Designing a minibinder for N5-carboxyaminoimidazole ribonucleotide mutase

The target is N5-carboxyaminoimidazole ribonucleotide mutase: MSEPVVAIIMGSDSDWPIMESAGKTLDEFGIPYSVQVISAHRMPLEMVEFAQSASATGLKVIIAGAGGSAHLPGMVASLTTLPVIGVPVALKSFDGMDSLMSIVQMPAGVPVATVGVDNAKNAALLAARILGIYDGAISSKVKSAMEKQREDAKAKGENLKARRNQKTGF

The starting binder is: MTPEEVAKIVDEKIEEAKKILRYAIDNGVKGKRALELYSKAMDIEDEVKDLQAENKPPFSKTLESLIAYMNAVFIKLADQLN

All structures and binding effects here are computed, and none has been tested by experiment.

1. What is the predicted effect on binding of arginine in place of both Phe59 and Phe74 of the binder? Decline. In the starting design, loop residue Phe59 lies against the target's Phe94, Met97, Asp98 and Met101, while Phe74 on helix 3 meets the target's Met75, Ser78 and Leu79. The variant cannot be placed reliably on the target. Charged side chains probably suit these largely nonpolar patches poorly, though neither swap is tested alone. Both are dropped.

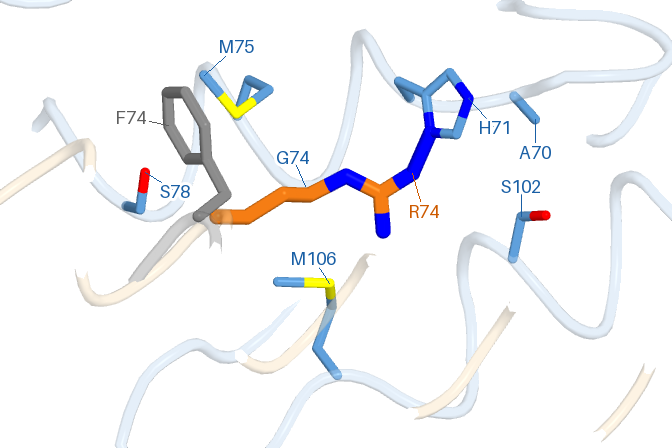
Arginine (orange) in place of binder Phe74 (gray), with target residues in blue, including Met75, Ser78 and Met106. Dashes in these pictures mark polar contacts in a single prediction; some don't hold up in repeat predictions, and the text doesn't count them.

2. Is predicted binding enhanced by arginine in place of the binder's Met70 and lysine in place of its Phe74? No, diminished. Met70 originally rests against the target's His71, and again the variant has no dependable placement. Two positive charges on this nonpolar face of helix 3 may be costly to bury. The starting design stays.

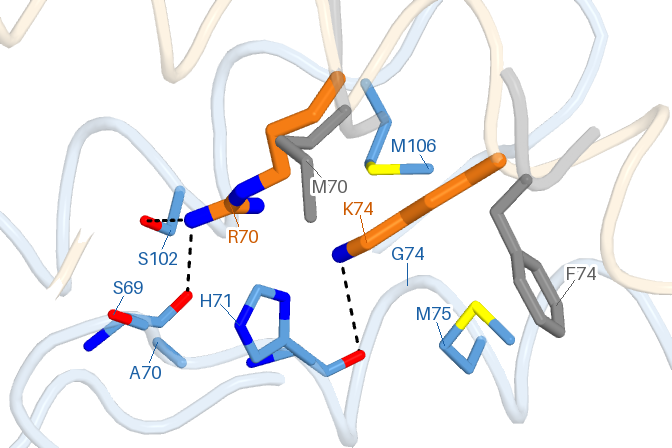
Lysine in place of binder Phe74 and arginine in place of Met70, with target His71, Met75 and Met106.

3. Valine in place of the binder's Phe74: predicted gain, loss or wash? Loss. Even this single uncharged swap leaves the binding arrangement uncertain. Nonpolar character alone seems insufficient: valine is probably too short to span the target's Met75, Ser78 and Leu79, and its branching suits a helix less well. Phe74 remains.

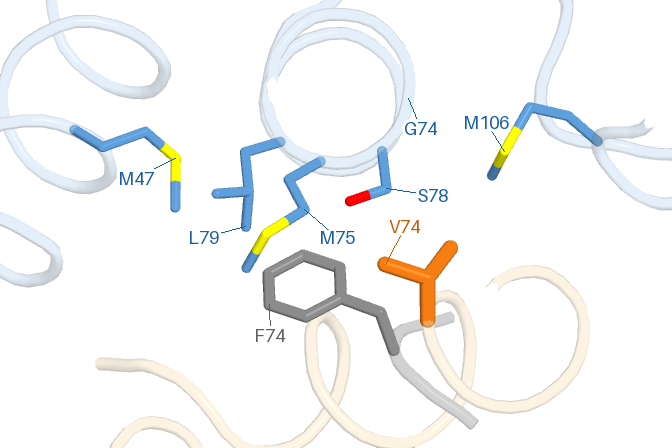
Valine in place of binder Phe74, with target Met47, Met75, Ser78 and Leu79.

4. What happens to modeled binding with glycine in place of the binder's Lys56 and valine in place of its Ile75? A large improvement. Ile75 touches the target's Met106, Pro107 and Val110, and valine keeps the latter two. Loop position 56 has no lasting target contact in either form. A smaller side chain might fit more easily, or glycine might relax the loop, but the contacts do not explain the gain. Both swaps carry forward into the best design so far.

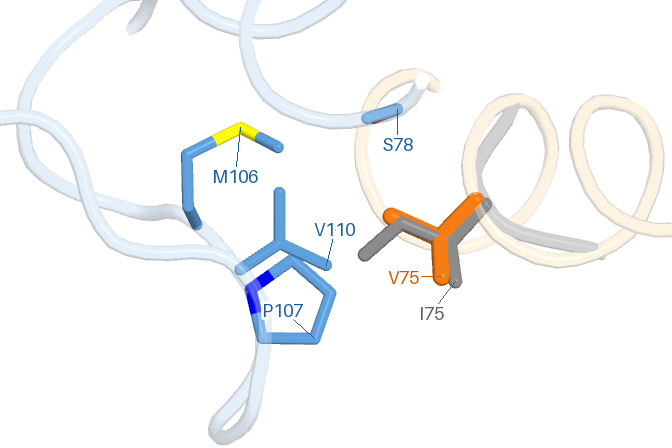
Valine in place of binder Ile75, with target Met106, Pro107 and Val110.

5. Does aspartate in place of the binder's Glu45 enhance predicted binding? No, it greatly diminishes it. Glu45, on helix 2, lies against the target's His71 and hydrogen-bonds to it. Aspartate bonds to the target's Ser69 instead, and the salt bridge between binder Lys49 and target Asp98 disappears. Since the charge is unchanged, glutamate's extra reach is probably what matters. Glu45 stays.

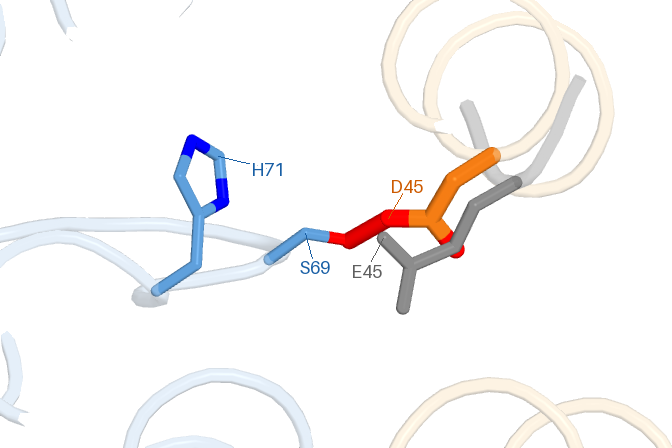
Aspartate in place of binder Glu45, with target Ser69 and His71.

6. Isoleucine in place of the binder's Lys32, with leucine in place of its Asp46: computed gain, loss or wash? Wash. Either side chain at position 32 touches the target's Leu45. Leu46 gives up aspartate's hydrogen bond to target Ser69 and only grazes target His41 and Gly68. A new hydrogen bond from binder Ser39 to target His41 may compensate. Neither swap is kept.

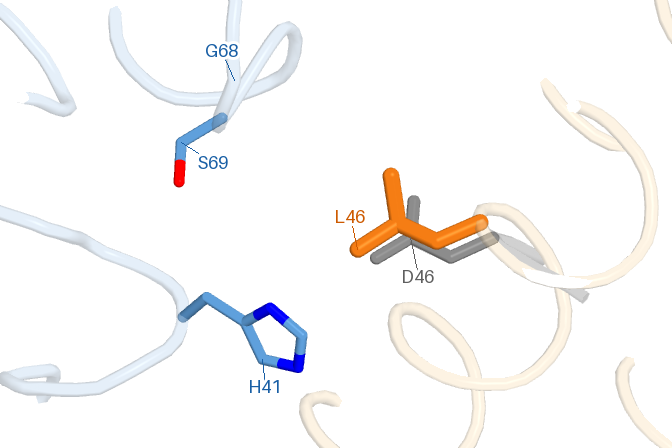
Leucine in place of binder Asp46, with target His41, Gly68 and Ser69.

7. What is the expected binding consequence of lysine in place of the binder's Phe59 and tryptophan in place of its Asn82? Decline. Lys59 loses the ring's hold on the target's Phe94, Met97, Asp98 and Met101. At the binder's end, Trp82 trades a hydrogen bond with target Gln52 for packing against that residue and target Val48. Losing the aromatic contact in the loop is a plausible cause, though either swap could contribute. Both are discarded.

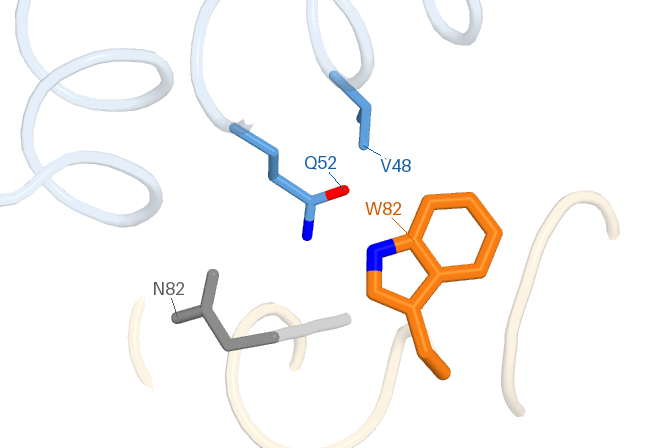
Tryptophan in place of binder Asn82, with target Val48 and Gln52 and the old binder overlaid on the new pose.

8. Is modeled binding enhanced by leucine in place of the binder's Pro57? Yes, enhanced. This loop proline makes no consistent contact with the target, whereas leucine brushes the target's Phe94. So light a touch may not explain the gain, and removing proline's backbone constraint could also help the loop settle. Leu57 joins the best design so far.

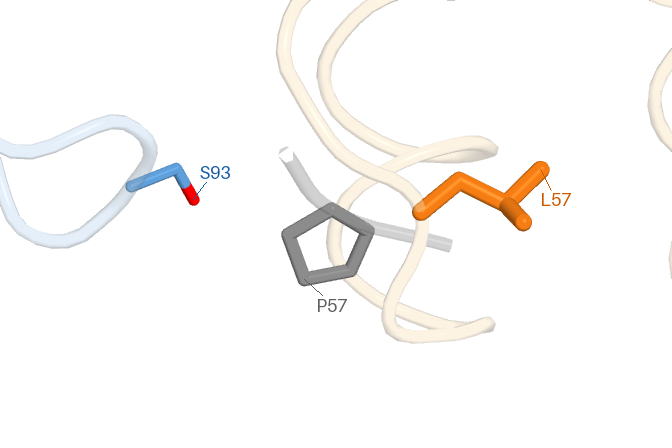
Leucine in place of binder Pro57, with target Ser93.

9. Histidine in place of the binder's Ser39, with leucine in place of its Phe74: predicted gain, loss or wash? A large loss. His39 keeps the hydrogen bond to the backbone of target His41 and adds packing there and at target Pro44. Leu74 retains the target's Met47, Met75 and Leu79 but misses its Ser78. The binder shifts, and its Glu45 loses hydrogen bonds to target Ser69 and His71. Either change in shape could be unseating it, and neither is kept.

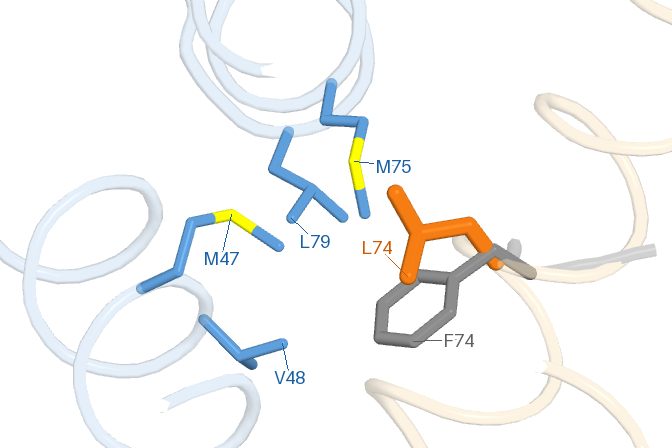
Leucine in place of binder Phe74, with target Met47, Met75 and Leu79 and the old binder overlaid on the new pose.

10. What do tyrosine in place of the binder's Ile67 and leucine in place of its Ala78 bring to predicted binding? Improvement. Ile67 reaches only the target's Met101 and Ser102. Tyrosine also meets the target's Ser69, His71 and Asp98, hydrogen-bonding to Ser69. Leu78 touches target Ser78 and Leu79, as alanine does, but offers more nonpolar surface. Fuller packing from helix 3 seems to outweigh the hydrogen bonds lost by binder Glu45 and Lys49. Both swaps carry forward.

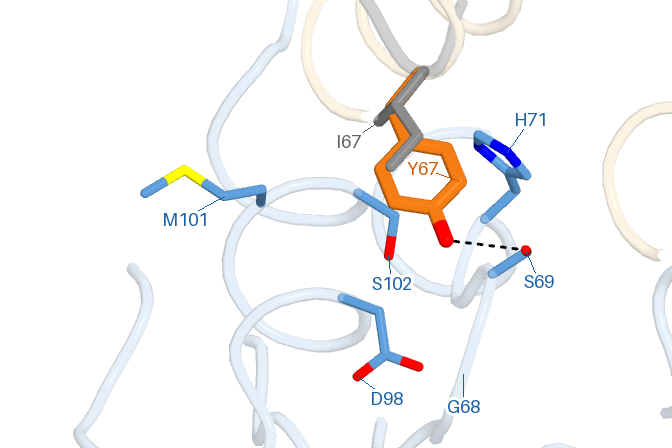
Tyrosine in place of binder Ile67, with target Ser69, His71, Asp98, Met101 and Ser102.

11. Is computed binding enhanced by proline in place of the binder's Leu35 and leucine in place of its Pro58? No, diminished. Leu35 covers the target's Pro44, Leu45 and Val48, of which proline reaches only Pro44. Position 58 skims target Phe94 either way. The lost packing and proline's tendency to disrupt helices make position 35 the likelier cause, though it is not tested alone. Both swaps are dropped.

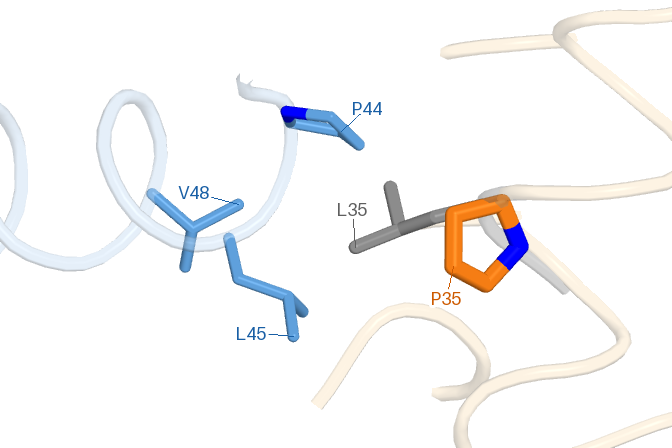
Proline in place of binder Leu35, with target Pro44, Leu45 and Val48.

12. Tryptophan in place of the binder's Met42, with aspartate in place of its Asn71: modeled gain, loss or wash? Wash. Trp42 keeps methionine's contacts with target His41 and Met75, adds target Ala40, Ser69 and His71, and bonds to the Ser69 backbone. Asp71 still hydrogen-bonds to target His71 but, lacking asparagine's amide donor, loses the backbone bonds to target Ser102 and Gln105. The effects may cancel, or both may be small. Neither swap is adopted.

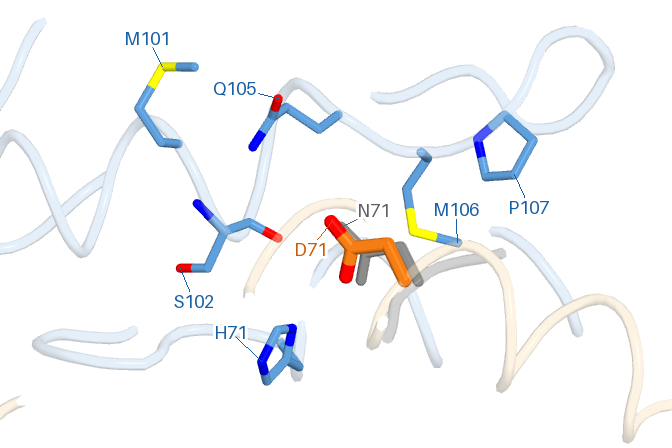
Aspartate in place of binder Asn71, with target His71, Ser102, Gln105 and Met106.

13. What is the predicted effect of isoleucine in place of the binder's Tyr67 and valine in place of its Leu78? Decline. Ile67 touches only the target's Met101 and Ser102, giving up tyrosine's wider coverage and its bond to target Ser69. Val78 keeps the same partners as leucine. This suggests that tyrosine matters, although reduced bulk at position 78 may count too. The best design so far stands.

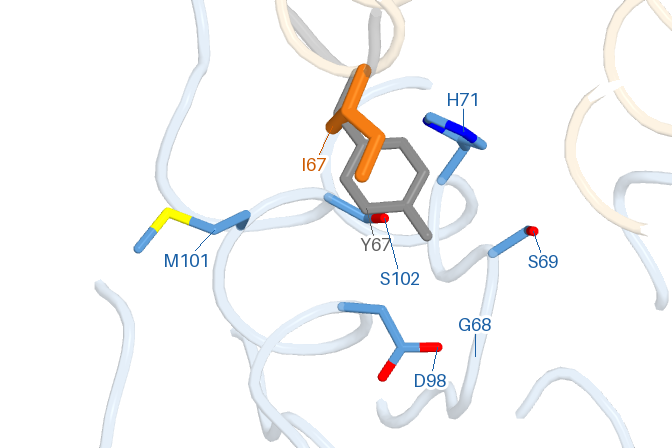
Isoleucine in place of binder Tyr67, with target Ser69, His71, Met101 and Ser102.

14. Does serine in place of the binder's Asn71 enhance expected binding? No, it diminishes it. Serine still touches target Met106 but loses the hydrogen bonds to the target's His71 and the backbone of its Ser102 and Gln105. A short hydroxyl side chain apparently cannot bridge these partners as an amide does. Asn71 stays.

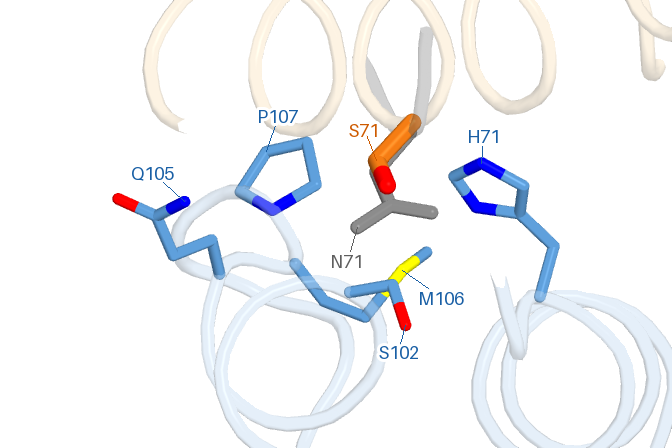
Serine in place of binder Asn71, with target His71, Ser102, Gln105 and Met106.

15. Leucine in place of the binder's Asn71: predicted gain, loss or wash? A large loss. Leucine rests against target Met106 and Pro107 but makes none of asparagine's hydrogen bonds, and binder Met42, Glu45 and Tyr67 each lose some packing. A nonpolar side chain here probably covers the target's polar groups without satisfying them. The swap is rejected.

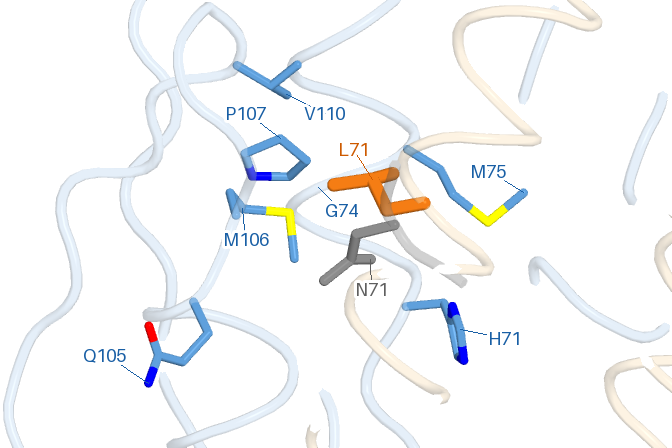
Leucine in place of binder Asn71, with target His71, Gln105, Met106 and Pro107.

16. What happens to computed binding with phenylalanine in place of the binder's Met42 and arginine in place of its Tyr67? A steep decline. Phe42 keeps methionine's partners and adds target His71. Arg67 hydrogen-bonds to the target's Ser69, Ser102 and Asp98 backbone, but loses tyrosine's packing against Asp98, Met101 and Ser102. Binder Lys32, Leu35 and Asp46 also lose contacts. The extra bonds may not repay the cost of burying a charge, though the two swaps cannot be separated. Neither is kept.

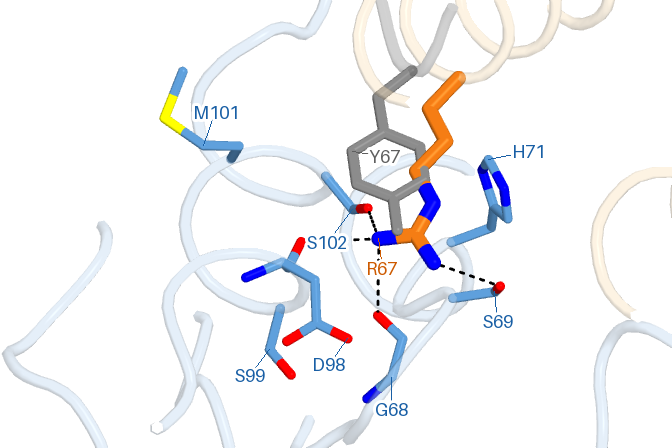
Arginine in place of binder Tyr67, with target Ser69, His71, Asp98, Met101 and Ser102.

The best design overall comes from trial 10. It carries Gly56, Leu57, Tyr67, Val75 and Leu78, has a confidently modeled interface, and is predicted to bind far better than the start.

Its sequence is: MTPEEVAKIVDEKIEEAKKILRYAIDNGVKGKRALELYSKAMDIEDEVKDLQAENGLPFSKTLESLYAYMNAVFVKLLDQLN

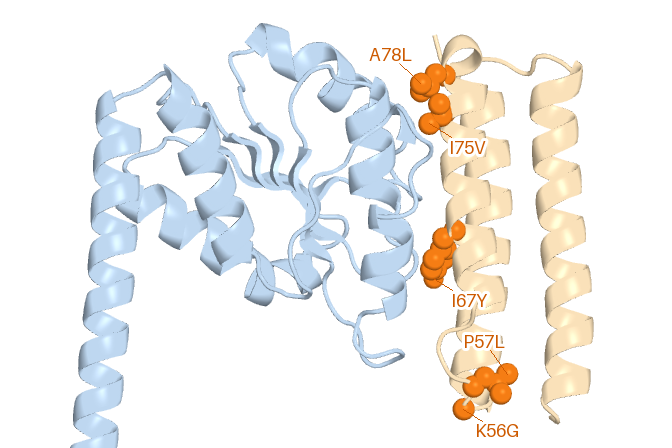
The final complex, with the target pale blue, the binder pale orange and the side chains that differ from the start as orange spheres.

For this target, the predictions favor a polar center flanked by nonpolar packing. At the center, binder position 45 needs glutamate's reach to the target's His71, and binder position 71 is well served by asparagine, which links that histidine to the target backbone. Tyrosine at 67 adds both a broad ring and a hydrogen bond.

Around them, the models favor binder Phe74 against target Met75 and Leu79, binder Phe59 against target Phe94 and Met101, and binder Leu35 against target Pro44, Leu45 and Val48. In the binder, Leu57 helps on its own, while Gly56 with Val75, and Tyr67 with Leu78, are supported as pairs.

The predictions argue most directly against shortening the binder's Glu45, putting serine or leucine at its position 71, or shrinking its Phe74 to valine. Paired swaps also caution against positive charges at binder positions 59, 67 and 74, and against proline at 35.